# Designing a minibinder against a bacterial cyclase

The target was a bacterial cyclase, or possibly one domain of it.

Target sequence: MVRESPFGDSRGSKTKKEINVITLIARHQVADWDKWFAVYEEQRGQLAGMGVTGEAALRSTTDGNDVVVRHEFDSLEAAEEFIKQTENPEMAEALRAGGVDPDTLTMELFHCH

Starting minibinder, 92 residues: SFFALYAFGVDPEAVAEELIEEVGALLAEGGSSEEREELARLVRALRASHEELKRLEREGKVNSPEYRRVFEEFIRLLVELARRRDEARARQ

The site combined hydrophobic target residues, including Met50, Phe82, Met91 and Leu95, with charged ones such as Lys35, Glu42, Glu90 and Glu93. The binder engaged it mainly through helix 1, the following loop and helix 4.

Nothing was measured in a laboratory: all structures and outcomes were computed predictions. Each candidate carried mutations in the binder and was compared with the template, the best design up to that point.

## Ala7 to Asn and Gly9 to Phe

Predicted annotation for Ala7 to Asn with Gly9 to Phe: strongly affinity-reducing. Ala7 had rested against target Phe82, while Gly9 had grazed target Trp36, Val39 and Tyr40. The candidate could not be placed reliably. A polar amide may have suited the aromatic neighbor poorly, or the loop may have needed glycine's small size and flexibility.

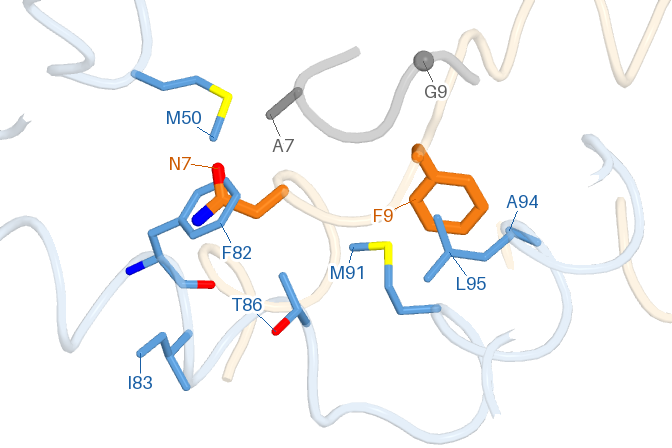
Gly9 to Phe and Ala7 to Asn, overlaid on the earlier pose near target Phe82, Met91 and Leu95, with old side chains gray, new ones orange and target residues blue. In every panel, a dashed line is a polar contact in that particular model; the text goes by what most predictions agree on, which may be fewer bonds.

## Ala4 to Arg and Phe8 to Arg

Ala4 to Arg with Phe8 to Arg appeared to impair predicted binding. Phe8 had nestled among target His28, Phe82, Thr86, Leu95 and Leu105. Arg8 kept the backbone hydrogen bond to target Trp36 and bonded to His71, but packed only against Leu95 and Met107. Arg4 hydrogen-bonded to the target backbone at Glu81 and Phe82. These bonds probably could not repay replacing an aromatic ring with a charge in hydrophobic surroundings.

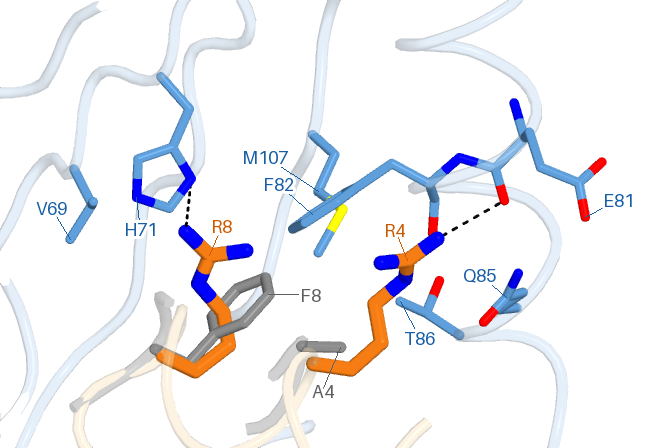
Phe8 to Arg and Ala4 to Arg near target His71, Glu81, Phe82 and Met107.

## Phe8 to Tyr and Gly9 to Tyr

With Phe8 to Tyr and Gly9 to Tyr, the modelled association deteriorated sharply. No dependable pose emerged. Position 8 gained only a hydroxyl, which can be costly to bury, but position 9 again traded glycine for a ring, so the cause remained ambiguous.

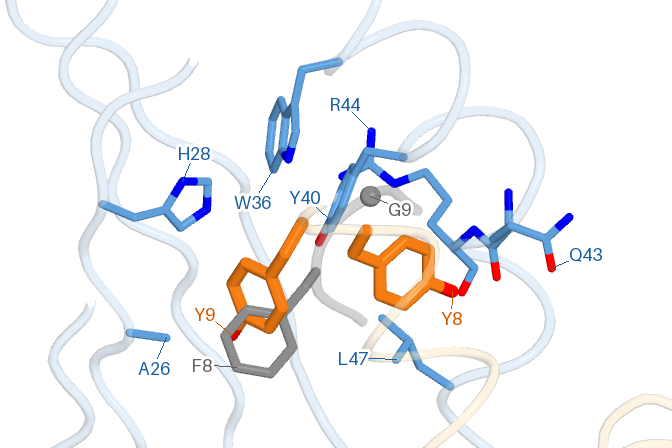
Phe8 to Tyr and Gly9 to Tyr near target His28, Trp36 and Tyr40.

## Gly9 to Tyr and Val10 to Tyr

When Gly9 and Val10 both became Tyr, predicted binding was much poorer. Val10 had fitted against target Leu95, Gly98 and Val100; the candidate's position was uncertain. Every aromatic replacement of Gly9 had ended this way, suggesting a lack of room, although each came with another mutation.

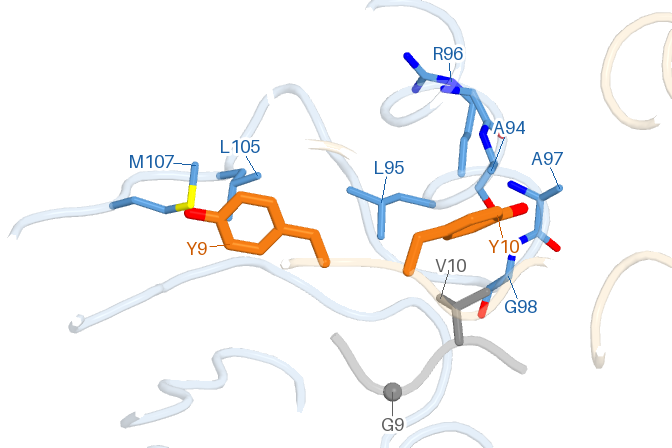
Val10 to Tyr and Gly9 to Tyr, overlaid on the earlier pose near target Leu95, Gly98 and Leu105.

## Val62 to Thr and Arg76 to Gln

Predicted annotation for Val62 to Thr with Arg76 to Gln: affinity-neutral. Loop position 62 lost a marginal contact with target Gly49. In helix 4, Gln76 hydrogen-bonded to target Glu90, which arginine had only brushed, while binder Phe8 lost its packing against target His28. The new bond brought no net gain, and the template was retained.

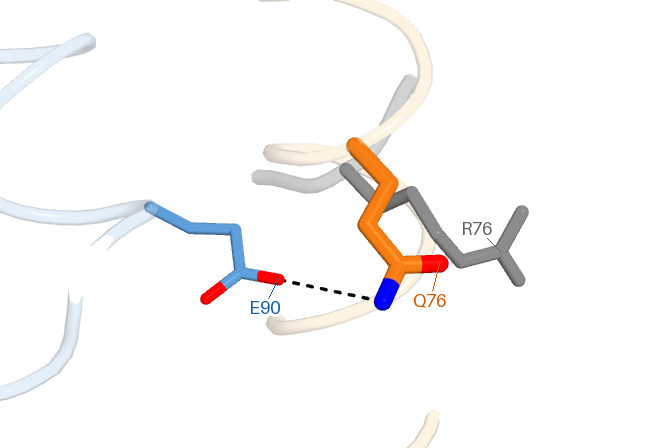
Arg76 to Gln beside target Glu90.

## Asp11 to Leu and Glu18 to Thr

Asp11 to Leu with Glu18 to Thr appeared to impair predicted binding severely. Asp11 had lain loosely beside target Val39 and Gln43, and Glu18 in helix 2 had formed a salt bridge with target Lys35. Losing that bridge or making the loop more hydrophobic could have mattered, but no trustworthy pose was available to tell.

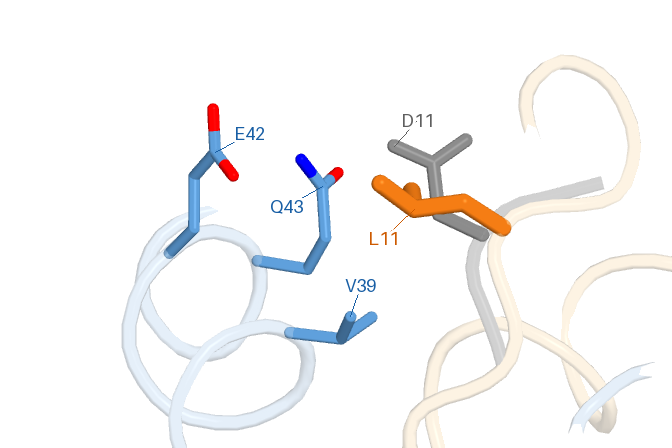
Asp11 to Leu near target Val39, Glu42 and Gln43.

## Arg36 to Leu and Val79 to Ala

With Arg36 to Leu and Val79 to Ala, the modelled association improved. Position 36, in helix 3, had no stable target contact in either form. Position 79 shifted its packing from target Glu93 to Glu90. The smaller residue may have let helix 4 settle better, though the contacts offered no clear explanation. This candidate became the template.

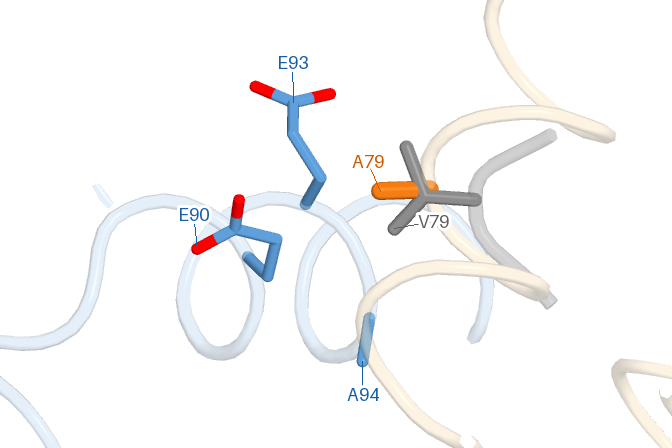
Val79 to Ala near target Glu90, Glu93 and Ala94.

## Ala7 to Val and Leu19 to Glu

When Ala7 became Val and Leu19 became Glu, predicted binding was poorer. Val7 reached target His71 as well as Phe82, and Glu19 just skimmed target Ala97. However, binder Ser1 lost its hydrogen bond to target Gln85, and binder Leu5 lost contact with target Leu95. Extra bulk may have displaced helix 1, or the new charge may have unsettled helix 2.

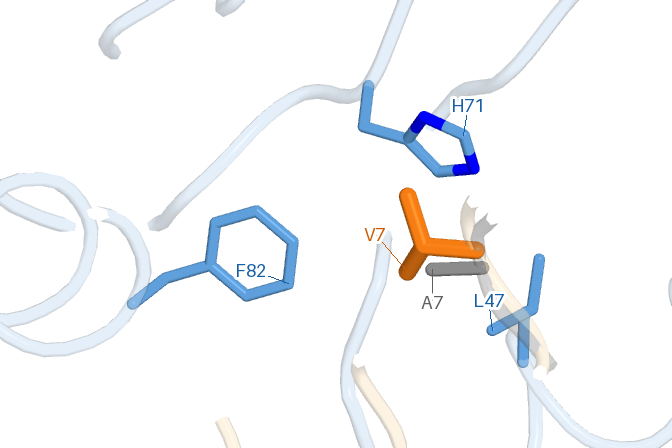
Ala7 to Val near target Leu47, His71 and Phe82.

## Ala4 to Val and Ala14 to Arg

Predicted annotation for Ala4 to Val with Ala14 to Arg: affinity-enhancing. Valine extended position 4's packing from target Phe82 to Gln85, plausibly filling spare space. Arg14 reached toward the target where alanine had not, but lay near the like-charged target Lys35, so its contribution was unclear. Both mutations were carried forward.

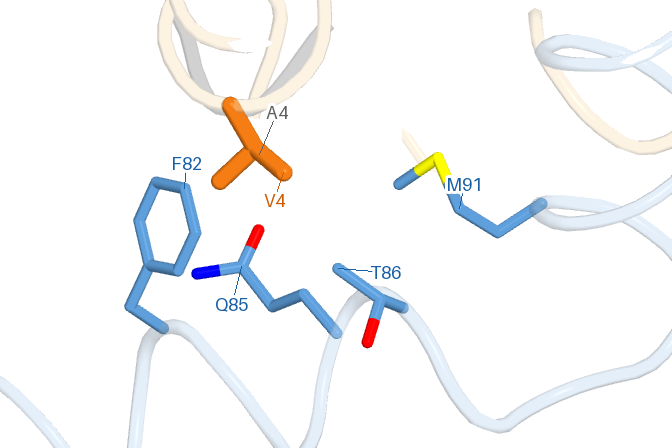
Ala4 to Val near target Phe82, Gln85, Thr86 and Met91.

## Leu5 to Phe and Asp11 to Asn

Leu5 to Phe with Asp11 to Asn appeared to improve predicted binding. Phe5 covered target Ala94 as well as Met91 and Leu95. Asp11 had sat near the like-charged target Glu42; neutral Asn11 presumably relieved that repulsion, and it hydrogen-bonded to target Gln43. Binder Phe3 also gained packing against target Leu47, Val52 and Phe73. Both mutations entered the template.

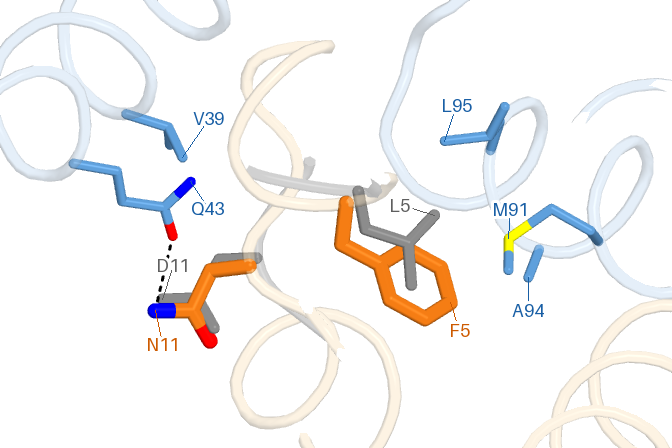
Leu5 to Phe and Asp11 to Asn near target Gln43, Met91, Ala94 and Leu95.

## Phe5 to Leu and Asp86 to Arg

With Phe5 to Leu and Asp86 to Arg, the modelled association seemed to hold. Leucine touched the same target residues as phenylalanine. Unlike aspartate, Arg86 in helix 4 formed a salt bridge with target Glu93, though it also approached target Arg96. The effects may have been small or may have cancelled. The template was unchanged.

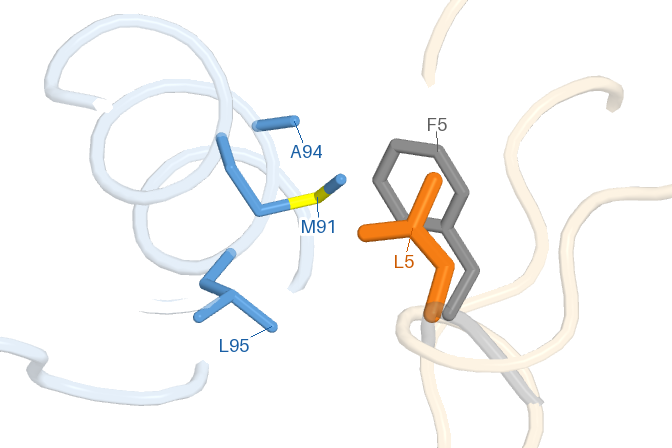
Phe5 to Leu against target Met91, Ala94 and Leu95.

## Phe5 to Leu and Leu19 to Val

When Phe5 became Leu and Leu19 became Val, predicted binding was poorer. Leu5 again kept the ring's partners, but Val19 lost the contact Leu19 now made with target Ala97. Binder Ile75 and Leu78 also left target Met91 and Ala94, respectively. Shortening position 19 was a plausible cause, although the preceding candidate's Arg86 could have masked a cost of Leu5.

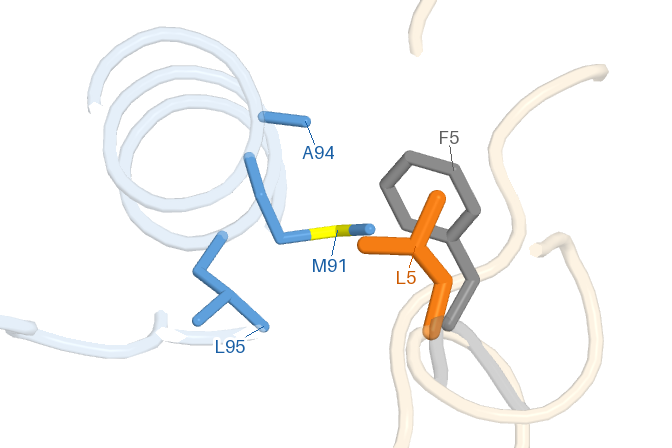
Phe5 to Leu beside target Met91, Ala94 and Leu95.

## Ile75 to Val and Asp86 to Arg

Predicted annotation for Ile75 to Val with Asp86 to Arg: affinity-enhancing. Val75 kept isoleucine's contact with target Met91 and added Glu90. Arg86 again paired with target Glu93, and binder Arg83 gained a salt bridge to target Glu90, while binder Asn11 lost its bond to target Gln43. Helix 4 seemed better matched to this acidic patch, and the candidate became the template.

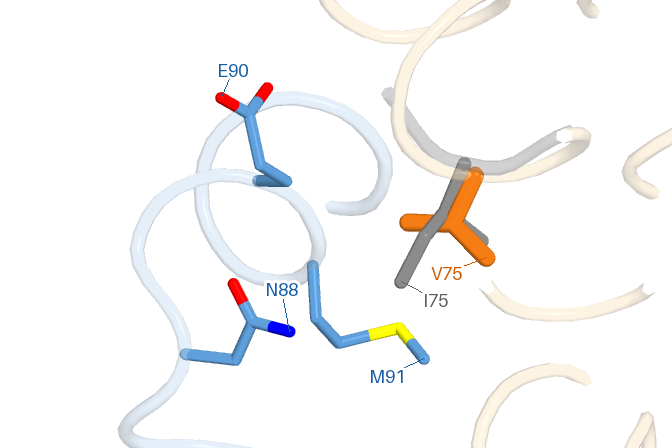
Ile75 to Val near target Asn88, Glu90 and Met91.

## Val4 to Ala and Arg14 to Glu

Val4 to Ala with Arg14 to Glu appeared to impair predicted binding. Alanine kept target Phe82 but lost Gln85 and Met91. In this template Arg14 formed a salt bridge with target Glu42, and Glu14 put a like charge there instead. Either change could explain the decline.

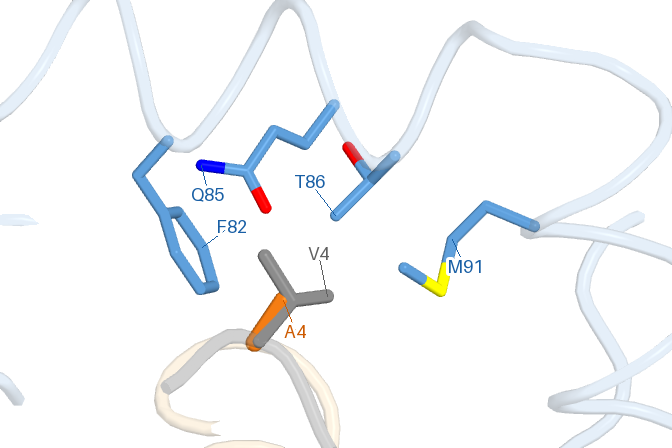
Val4 to Ala near target Phe82, Gln85 and Met91.

## Val75 to Ser and Ala82 to Arg

With Val75 to Ser and Ala82 to Arg, the modelled association deteriorated greatly. Ser75 traded packing against target Glu90 and Met91 for a hydrogen bond to Asn88. Arg82 stayed against target Glu93 and bridged to Glu90, but binder Arg83 lost its own bridge. Binder Phe5 and Leu78 also lost hydrophobic contacts. One salt bridge had apparently just replaced another while packing suffered.

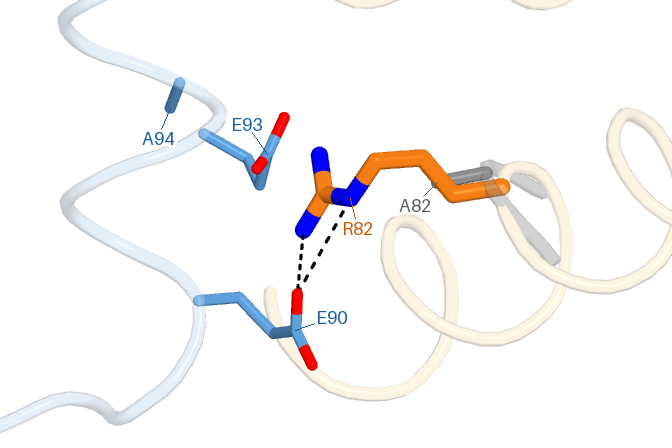
Ala82 to Arg near target Glu90, Glu93 and Ala94, with the old binder overlaid on the new pose.

## Phe5 to Trp and Val10 to Gln

When Phe5 became Trp and Val10 became Gln, predicted binding was much poorer. Both kept their target partners, and Gln10 added a hydrogen bond to the backbone of target Leu95, so the contacts did not explain the drop. Crowding by tryptophan or partial burial of the amide was possible.

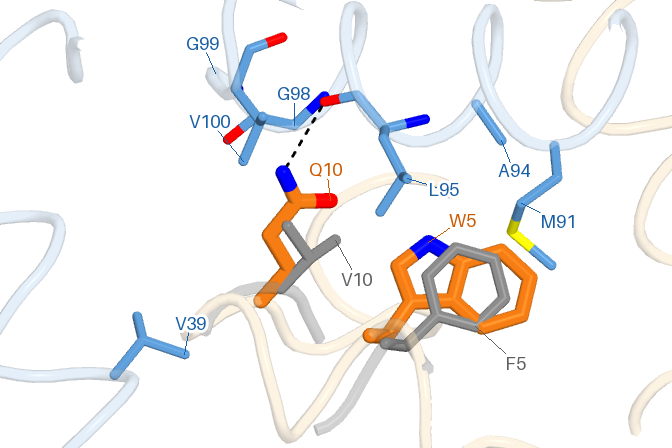
Val10 to Gln and Phe5 to Trp near target Met91, Ala94, Leu95 and Gly98.

## The best design

The best design carried Ala4 to Val, Leu5 to Phe, Asp11 to Asn, Ala14 to Arg, Arg36 to Leu, Ile75 to Val, Val79 to Ala and Asp86 to Arg. Its interface was modelled with confidence, and its predicted binding was far better than the starting design's.

Final sequence: SFFVFYAFGVNPERVAEELIEEVGALLAEGGSSEELEELARLVRALRASHEELKRLEREGKVNSPEYRRVFEEFVRLLAELARRRREARARQ

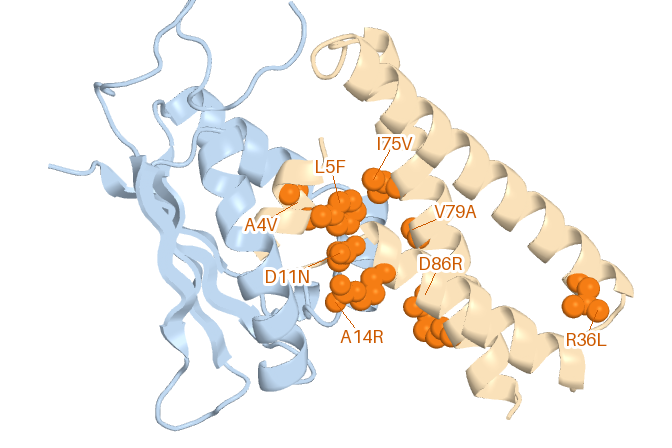
The final complex, with the target pale blue, the binder pale orange and side chains that differ from the start shown as orange spheres.

## What the target wants from a binder

Because mutations came in pairs, preferences at single positions remained inferences. The predictions favored a hydrophobic helix 1: binder Phe3 against target Leu47, Met50 and Phe73, Val4 and Ala7 against target Phe82, Phe5 against target Met91 and Leu95, and Phe8 between target His28, Phe82 and Leu105. Binder Gly9 and Val10 kept the following loop compact.

Around this core, they favored neutral Asn11 and positive Arg14 on the binder near target Glu42. Helix 4 fared best with compact, nonpolar Val75 and Ala79, and with Arg83 and Arg86 facing target Glu90 and Glu93.

The predictions argued against aromatics at binder positions 9 and 10, tryptophan at 5, polar replacements at 7, 8, 10 and 75, a negative charge at 14, and shortening or charging Leu19. Above all, they disfavored gaining a hydrogen bond or salt bridge at the expense of hydrophobic packing.